Engineer: The target is the nickel import system ATP-binding protein NikD: MSGNALCRIDDLSVRYAAADAPALHKVSLTIRQGQRLAIIGESGSGKSTLGKAIAGLLPQTARVSGDISWSRDSGLFTGRPMPGRDIGTIFQDTGATLNPVLTIGEQVAEGAVRHLGLSWKAARDLAHDLLEKVRLPHPSHLLSAYPHQLSGGQRQRVAIAAAIAARSSILIADEATSALDTVTQAAIATLLDDLVREEERTLVFITHDIGLASSLADDIAVLSAGELVEHGPARRVLSGPAHAYTRALLADYLDLSTPPLISEAVP

The starting nanobody, numbered sequentially along its chain, is: QLQLVESGGGLVQAGGSMRLSCAASGTIGYYEMGWHRQAPGKQRELVAKILGNNIYYDDSVKGRFTISRDNTKNTVYLQMNSLKVEDTAVYYCAASSIFGPRTIYWGQGTQVTVSS

Backbone model:
């Protein structure tokens, strides 16, 4: 069968220490190598908790049952993937959480030093080229800049560069564009799409933005109240949603003005 | 566009030593650099590669060959000791980026001939 399965989630439940109800309840999902998966749902649906579970970033106080298993056949890593090295994570506030006392160059290069064992000189040369890759102007000048000298969109591009600097094969983007203006959101979405396609990376992105999901996703997983209520090819989920929650969620986005994103080669 | 030029090949007796060099036209510090070889009638095979602290050797050359790099000179080396007739091949320097398309840049090759 498919030798490209990367991560299997089996009956995953998550409850935070003080919570009245689980954040996730018996969620099962398979993520494939090279897949672009959108996780959508309303605020409080558990989508960020699922992203953190996949990334291995849940707090130790969370009660977790079920299983997350990773393919040994992928060749991308040995055993369980290491956060920061094998999984690059981009959060809504990642650009705002850059260390204000470190230069951009230091922060982008650090993962390559720590995880690839590059010299700082080599890692800085890489950082220069990564800043070009994320389409920042004048990368040589930006290497010595500090976060406060950059716009929010520029800081988010730096965070993306840092996330890929250690040659991570899995990217998890959690509302990575939602704090940005509309034009900047489109530019970041295009960048993420290009990075995934060029390098055959696996992308899991969590968003409430149906237009973004329509733009980027091969597959969509719909969460409601901690449960996976629908999962399938993006074209099918967007054009013929099976679950009432999914239909309600999509109602405003089935307007004719919404750009089609489903390729003719995929139903 | 990275260009690679090998040098240092030639004729050597079995049991002898030889050092190959690969000069790059640009910075190589974050490239995965490697040496491949192609014996007559055989497919090109990986001999050794290096990225940062990570070094790989084919089992047939472990303990005899040492790959190294000098990033200030944009040069990669292959020190070959205890050479065997079976090591006779054209040796190629290779470079690949650690991100983006998996394009491999090849040198022109340098002949190594090990006589018995």
């Amino acid at each position: 069968m498919s030798g490209n399965a990367l991560c299997r989630i089996d009956d995953l439940s998550v409850r935070y220490a003080a919570a009245d109800a689980p954040a996730l309840h018996k969620v099962s999902l398979t993520i494939r190598q090279g897949q672009r998966l959108a996780i959508i749902g309303e605020s409080g649906s558990g989508k960020s908790t699922l992203g953190k579970a996949i990334a291995g970033l849940l707090p130790q106080t969370a009660r977790v049952s079920g299983d997350i298993s990773w393919s040994r056949d992928s060749g991308l890593f040995t055993g369980r993937p290491m956060p920061g090295r094998d999984i690059g994570t981009i959060f809504q506030d990642t650009g705002a959480t850059l260390n204000p006392v470190l230069t951009i160059g230091e922060q982008v290069a650090e993962g390559a030093v720590r995880h690839l064992g590059l010299s700082w000189k080599a890692a800085r040369d890489l950082a220069h080229d990564l800043l070009e890759k994320v389409r920042l102007p004048h990368p040589s000048h930006l290497l010595s800049a500090y976060p406060h000298q950059l716009s929010g969109g520029q800081r988010q591009r730096v965070a993306i560069a840092a996330a890929i600097a250690a040659r991570s094969s899995i990217l998890i983007a959690d509302e990575a564009t939602s704090a940005l203006d509309t034009v900047t959101q489109a530019a970041i979405a295009t960048l993420l799409d290009d990075l995934v396609r060029e390098e055959e990376r696996t992308l899991v992105f969590i968003t409430h933005d149906i237009g973004l999901a329509s733009s980027l996703a091969d597959d969509i997983a719909v969460l409601s109240a901690g449960e996976l209520v629908e999962h399938g090819p993006a074209r099918r989920v967007l054009s013929g949603p099976a679950h009432a929650y999914t239909r309600a969620l999509l109602a405003d986005y089935l307007d004719l003005s919404t750009p089609p994103l489903i390729s003719e080669a995929v139903p | 566009q990275l260009q690679l030029v090998e040098s240092g090949g030639g004729l050597v007796q079995a049991g002898g030593s030889m050092r190959l060099s690969c000069a790059a036209s640009g910075t190589i510090g974050y490239y995965e650099m490697g040496w491949h070889r192609q014996a007559p009638g055989k497919q090109r095979e990986l001999v050794a590669k290096i990225l940062g602290n990570n070094i790989y050797y084919d089992d047939s050359v472990k303990g005899r060959f040492t790959i190294s790099r000098d990033n200030t000179k944009n040069t990669v080396y292959l020190q070959m000791n205890s050479l065997k007739v079976e090591d006779t091949a054209v040796y190629y320097c290779a470079a690949s980026s650690i991100f983006g398309p998996r394009t491999i840049y090849w040198g022109q090759g340098t002949q190594v001939t090990v006589s018995s």

Analyst: Every structure and binding outcome here is computed from a model, not measured.

Engineer: Would p.Arg102Lys be considered an affinity-maturing edit?

Analyst: Yes, it is predicted to mature affinity. Arg102, in CDR3, has no consistent contact in the starting design, whereas lysine rests against the target's Glu199 and Glu200, where a helix gives way to a loop. The binder's Leu51 also gains contact with target Leu116. Both arginine and lysine are positive, so the gain probably reflects placement more than charge. This candidate becomes the reference.

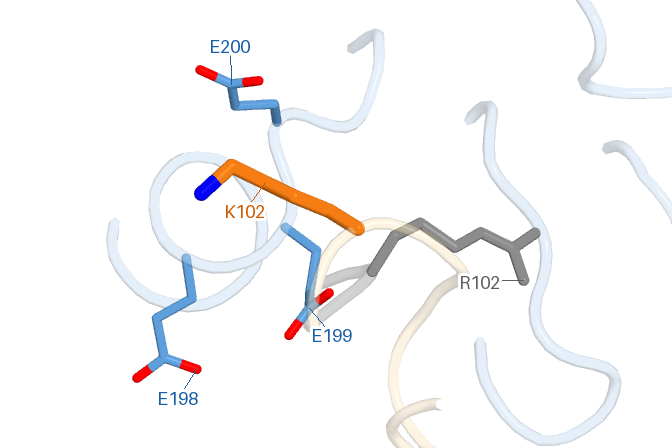
p.Arg102Lys is shown with the old binder overlaid on the new pose, the old side chain gray, the new one orange and target Glu198, Glu199 and Glu200 blue. Only one of the repeated predictions is pictured each time, with dashes for its possible hydrogen bonds; a bond that most other predictions lack is treated as absent in the text.

Engineer: Weaker or stronger: the binder with p.Tyr30Gly + p.Glu32Val + p.Gly52Ala?

Analyst: Much weaker, by prediction. In the reference, Tyr30 of CDR1 lies against the target's helical Asp125, Leu126 and Asp129 and hydrogen-bonds to Asp129. The binder's Glu32 grazes target Arg167, and its Gly52 skims the target's Leu116 to Leu118. Losing the tyrosine ring is a plausible cost, but the candidate has no reliable pose and the edits cannot be separated.

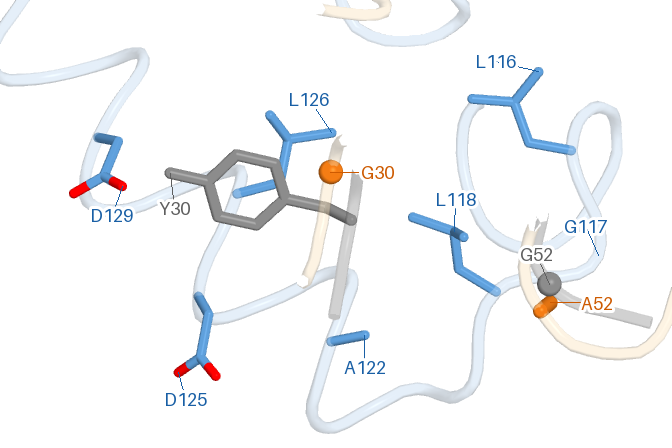
p.Tyr30Gly + p.Gly52Ala are overlaid on the reference pose near target Leu116, Gly117, Leu126 and Asp129.

Engineer: Is p.Thr103Ser predicted to strengthen or weaken binding?

Analyst: Neither; predicted binding stays about the same. Thr103 in CDR3 only brushes target Glu199, and serine, a methyl group smaller, makes no lasting contact. The binder's Lys102 also loses its packing against Glu199, apparently at little cost. The reference keeps threonine.

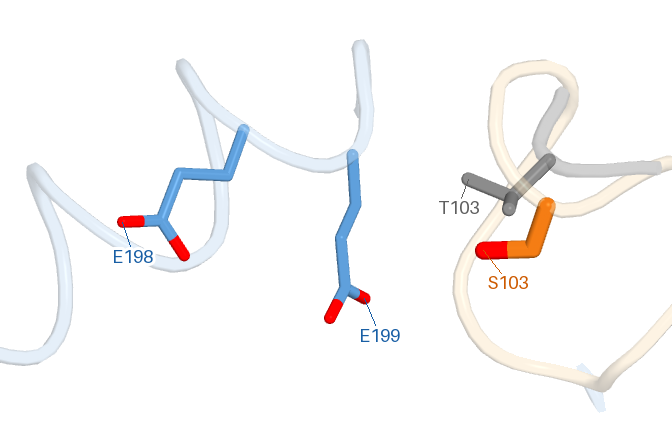
p.Thr103Ser appears beside target Glu198 and Glu199.

Engineer: What's the verdict on p.Phe99Leu?

Analyst: Neutral, with predicted binding essentially unchanged. Phe99 in CDR3 sits against target Leu130 and Lys133, with a backbone hydrogen bond to Arg201. Leucine meets target Leu126, Asp129 and Leu130, and the backbone bond moves to Lys133, while binder Lys102 loses contact with target Glu199. This looks like an even trade between hydrophobic side chains, and the edit is not kept.

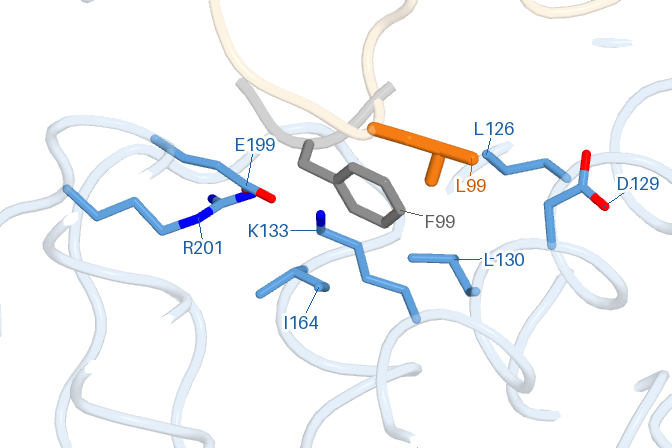
p.Phe99Leu is shown among target Leu126, Asp129, Leu130, Lys133 and Arg201.

Engineer: Would p.Tyr30Ile + p.Gly100Ser + p.Lys102Gly mature affinity?

Analyst: No, predicted affinity erodes sharply. Isoleucine cannot reproduce the tyrosine's hydrogen bond to target Asp129, and glycine has no side chain to lay against target Glu199 and Glu200. The binder's Gly100 has only glancing contacts to lose. Without a dependable pose, those losses are inferences, and serine's own effect is unknown.

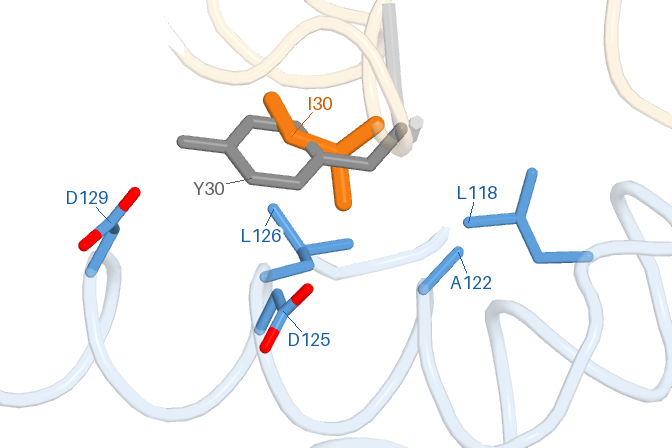
p.Tyr30Ile is overlaid on the reference pose beside target Asp125, Leu126 and Asp129.

Engineer: Is the binder weaker or stronger with p.Gly100Tyr + p.Lys102Tyr + p.Thr103Arg?

Analyst: Far weaker in the prediction. All three original CDR3 residues lie by target Glu199. The edits add considerable bulk there and remove glycine's flexibility, so the loop may no longer fit. The candidate's placement is too uncertain to confirm that.

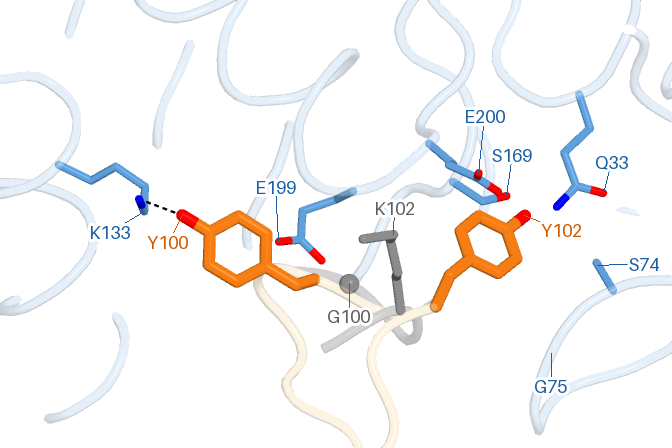
p.Gly100Tyr + p.Lys102Tyr are drawn with target Lys133, Ser169, Glu199 and Glu200.

Engineer: Should p.Phe99Trp strengthen or weaken binding?

Analyst: It is predicted to weaken it. Tryptophan keeps the contacts with target Leu130 and Lys133 and reaches Ile164 and Leu195, but the backbone hydrogen bond to Arg201 disappears. Binder Leu51 also comes off target Leu116, and binder Lys102 off target Glu199. The larger ring seems to reach extra hydrophobic surface at the expense of the fit elsewhere.

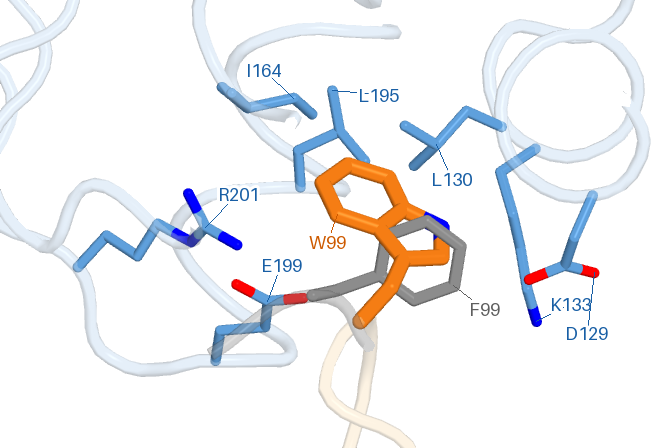
p.Phe99Trp appears among target Leu130, Lys133, Ile164, Leu195 and Arg201.

Engineer: What's the verdict on p.Phe99Asn + p.Lys102Tyr + p.Thr103His?

Analyst: Unfavourable, with much weaker predicted binding. A polar asparagine replaces the ring that covers target Leu130, the positive charge beside target Glu199 and Glu200 goes, and histidine enlarges a peripheral CDR3 residue. The first two changes look chemically unsuitable, though no trustworthy pose shows which matters.

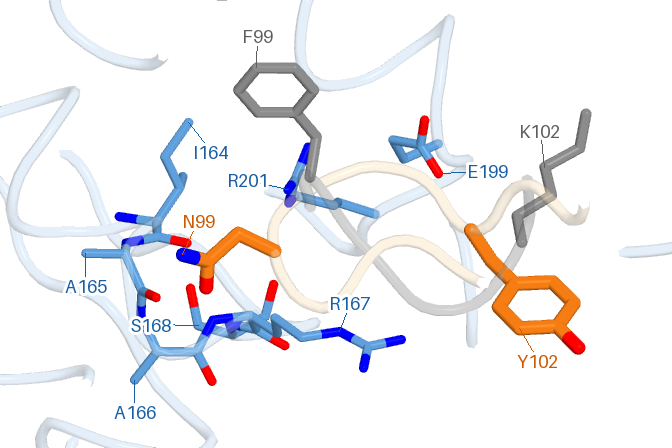
p.Phe99Asn + p.Lys102Tyr are overlaid on the reference pose with target Ile164, Arg167, Glu199 and Arg201.

Engineer: Would p.Phe99Leu + p.Gly100Ser + p.Lys102Arg count as affinity-maturing?

Analyst: Yes, predicted affinity rises greatly. Leu99 keeps phenylalanine's contacts with target Leu130 and Lys133, adds Leu126 and Asp129, and shifts the backbone hydrogen bond from Arg201 to Lys133. Ser100, like the glycine before it, touches the target only lightly. Arg102 retains lysine's packing against target Glu199 and Glu200, adding a backbone hydrogen bond to the former and a salt bridge with the latter. The binder's Pro101 also settles against Glu199.

Leucine alone is neutral, and Arg102 has no stable contact in the starting design, so the edits may cooperate, perhaps with serine shaping the loop. All three carry forward in the new reference.

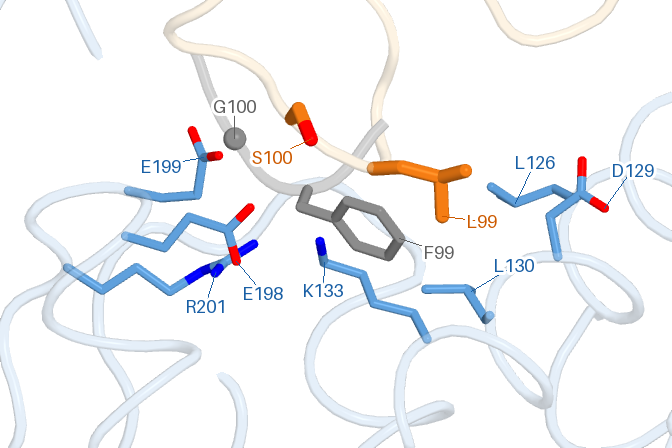
p.Phe99Leu + p.Gly100Ser are shown with target Leu126, Leu130, Lys133, Glu199 and Glu200.

Engineer: Weaker or stronger with p.Gly29Tyr + p.Asn54Ile + p.Ser100Tyr?

Analyst: Much weaker, as modelled. The tyrosines turn light contacts into packing, Tyr29 against target Ala122 and Tyr100 against target Glu199, and binder Glu32 gains packing against target Arg167. In CDR2, isoleucine touches target Leu116 but loses Asn54's hydrogen bond to that residue's backbone. The lost bond or strain from the added rings could be responsible; extra contact evidently does not ensure a better fit.

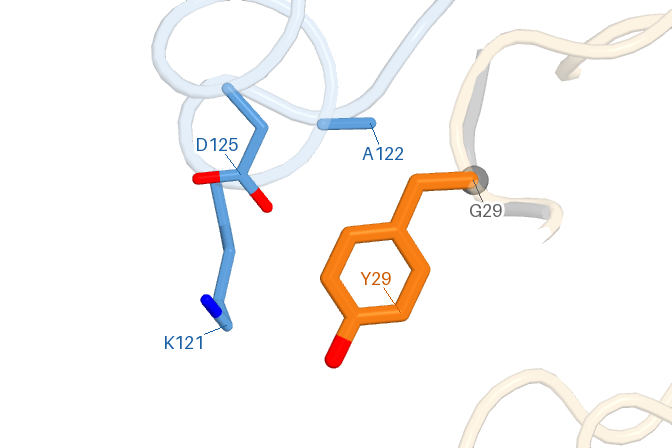
p.Gly29Tyr appears beside target Lys121, Ala122 and Asp125.

Engineer: Is p.Asn53Gly + p.Ile98Gln + p.Leu99His expected to strengthen or weaken binding?

Analyst: It is expected to weaken it greatly. The binder adopts a different pose. Gly53 loses asparagine's contact with target Gly117 and the backbone-to-backbone bond with Leu116. Gln98 keeps target Leu116 but gives up isoleucine's contacts with Leu126 and Arg167. His99 leaves leucine's site for target Arg85 and Leu116, hydrogen-bonding to the backbone of Ala166. Making both hydrophobic CDR3 residues polar probably removes an anchor.

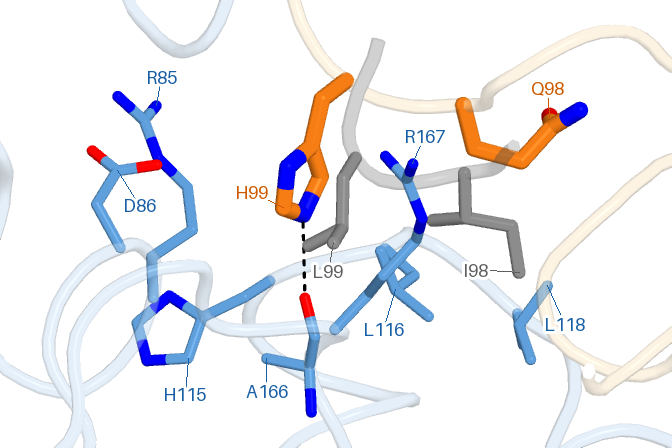
p.Ile98Gln + p.Leu99His are shown near target Arg85, Leu116, Ala166 and Arg167, with the old binder overlaid on the new pose.

Engineer: What's the verdict on p.Tyr30Leu?

Analyst: Unfavourable: predicted binding is far weaker. Leucine keeps target Leu126 and reaches Ala122, but loses Asp125 and Asp129, including the hydrogen bond. Binder Leu99 also detaches from target Lys133. The CDR2 hydrogen bonds rearrange and binder Ile98 gains target Leu118, without compensating. This edit isolates Tyr30, and suggests that hydrophobicity alone cannot replace its long ring and hydroxyl on this partly acidic helix.

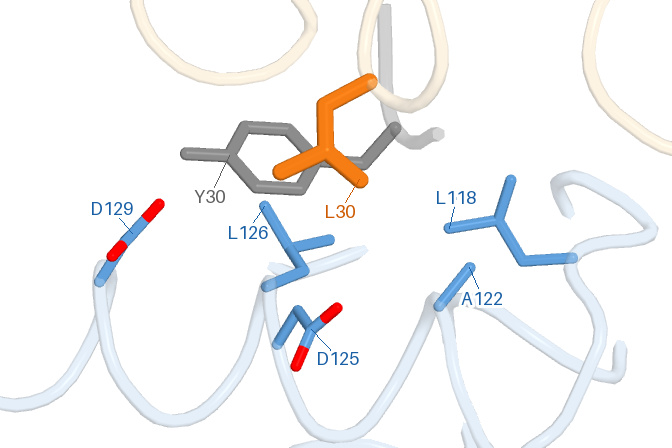
p.Tyr30Leu is drawn with target Ala122, Asp125, Leu126 and Asp129.

Engineer: Would p.Tyr30Lys + p.Glu32Gln + p.Pro101Arg mature affinity?

Analyst: No, computed affinity falls steeply. Lys30 keeps target Asp125 and Leu126 and forms a salt bridge with Asp129. However, Glu32's salt bridge with target Arg167 becomes a hydrogen bond, and Arg101 puts a positive charge beside that same arginine, where proline packs in the reference. Binder residues 100 and 101 gain hydrogen bonds to target Glu199, while Leu99 and Arg102 lose their backbone bonds to the target. Poorer charge matching around Arg167 likely contributes.

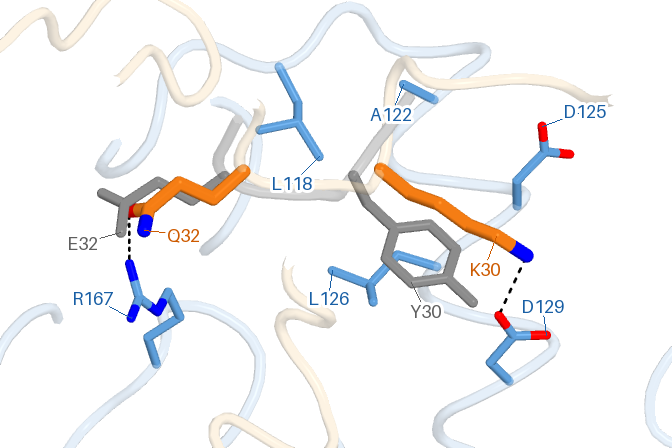
p.Tyr30Lys + p.Glu32Gln appear with target Asp125, Leu126, Asp129 and Arg167.

Engineer: Weaker or stronger: the candidate with p.Gly29Tyr + p.Asn53Asp + p.Ser100Tyr?

Analyst: Predicted to be far weaker. Asp53 preserves asparagine's contacts with target Leu116 and Gly117. The tyrosines at 29 and 100 meet target Ala122 and Glu198 respectively, but binder Tyr30 loses packing against target Asp129, and binder Leu99 against target Lys133. Both candidates with this pair of tyrosines fare poorly, suggesting that the bulk is disruptive, although neither ring is tested alone.

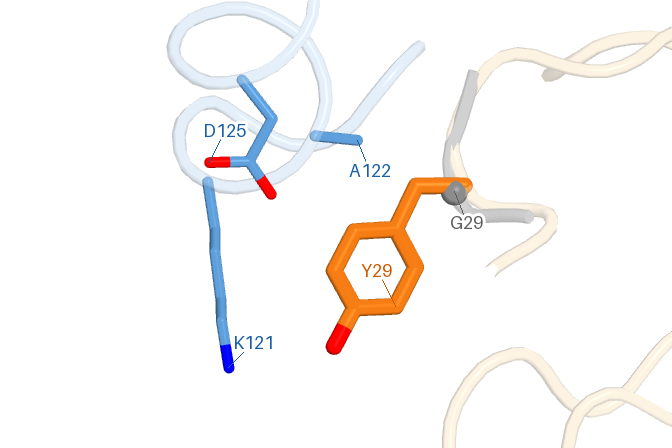
p.Gly29Tyr is shown next to target Lys121, Ala122 and Asp125.

Engineer: Does p.Tyr30Asn + p.Gly52Trp + p.Ser100Trp strengthen or weaken predicted binding?

Analyst: It weakens predicted binding severely. Asparagine is probably too short to span tyrosine's site on the target helix. The tryptophans replace small residues lying close to the target's Leu116 to Leu118 and to its Lys133 and Glu199. Crowding is plausible, but no convincing pose emerges to show it.

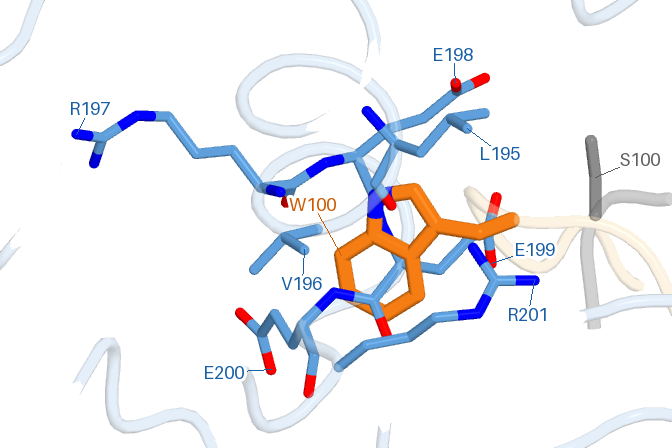
p.Ser100Trp is overlaid on the reference pose near target Glu198, Glu199, Glu200 and Arg201.

Engineer: What's the verdict on p.Tyr30His + p.Leu51Gln + p.Arg102Tyr?

Analyst: Unfavourable, with a large predicted loss of binding. Histidine shortens the side chain that reaches target Asp129, glutamine offers a polar partner to target Leu116, and tyrosine cannot keep the salt bridge with target Glu200. Any of these could hurt, and the binder's new position is unresolved.

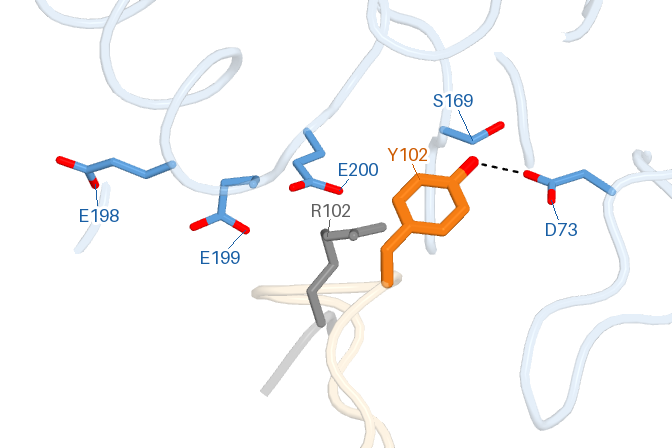
p.Arg102Tyr is drawn with target Ser169, Glu198, Glu199 and Glu200.

Engineer: Would p.Tyr30Trp + p.Leu51Met + p.Leu99His be affinity-maturing?

Analyst: No, modelled affinity erodes badly. Tryptophan is bulkier than tyrosine and lacks its hydroxyl, methionine changes the shape facing target Leu116, and histidine brings polarity to target Leu126 and Leu130. The model cannot place this candidate reliably, so the contacts do not settle the cause. The reference stands.

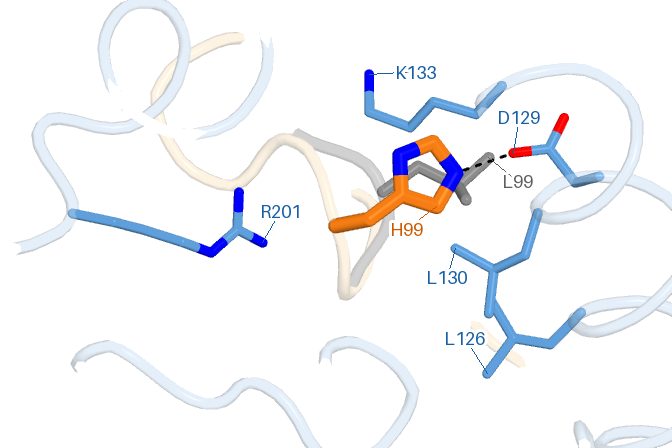
p.Leu99His appears among target Leu126, Asp129, Leu130, Lys133 and Arg201.

Engineer: Which design ranks best overall?

Analyst: The reference carrying p.Phe99Leu + p.Gly100Ser relative to the start, with position 102 back to arginine. It is predicted to bind far better than the starting design, with moderate confidence in the modelled interface.

Its sequence is: QLQLVESGGGLVQAGGSMRLSCAASGTIGYYEMGWHRQAPGKQRELVAKILGNNIYYDDSVKGRFTISRDNTKNTVYLQMNSLKVEDTAVYYCAASSILSPRTIYWGQGTQVTVSS

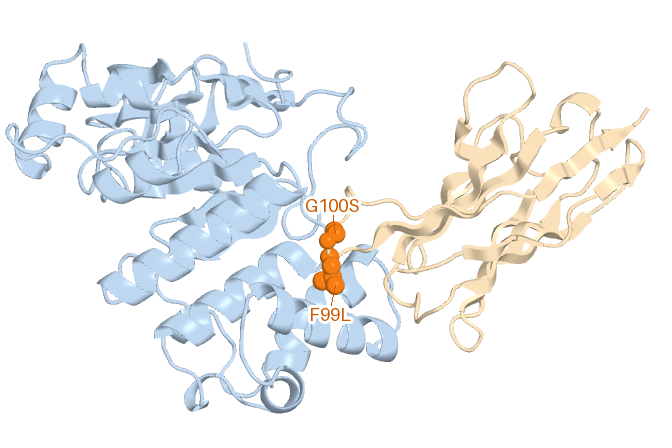
The whole complex shows the target in pale blue and the binder in pale orange, with the side chains from p.Phe99Leu + p.Gly100Ser as orange spheres.

Engineer: What does this target want from a binder?

Analyst: The predictions favour tyrosine at binder position 30, lying along target Asp125, Leu126 and Asp129 and hydrogen-bonding to Asp129. In CDR3 they favour hydrophobic Ile98 and Leu99, which together cover target Leu116, Leu126 and Leu130. Phenylalanine at 99 does about as well in the one direct comparison, while tryptophan does worse. The best loop combines Leu99 with a small Ser100, Pro101 and a positive Arg102 facing target Glu199 and Glu200. Lysine beats arginine at 102 in the starting loop, so that choice appears to depend on its neighbours.

Around this core, the binder's acidic Glu32 pairs with target Arg167, its Leu51 rests against target Leu116, and its Asn53 and Asn54 hydrogen-bond to that leucine's backbone. The predictions argue against replacing Tyr30. On the less direct evidence of combined edits, they also argue against polar residues at 98 and 99, large rings at 29, 52 and 100, and positive charge beside target Arg167.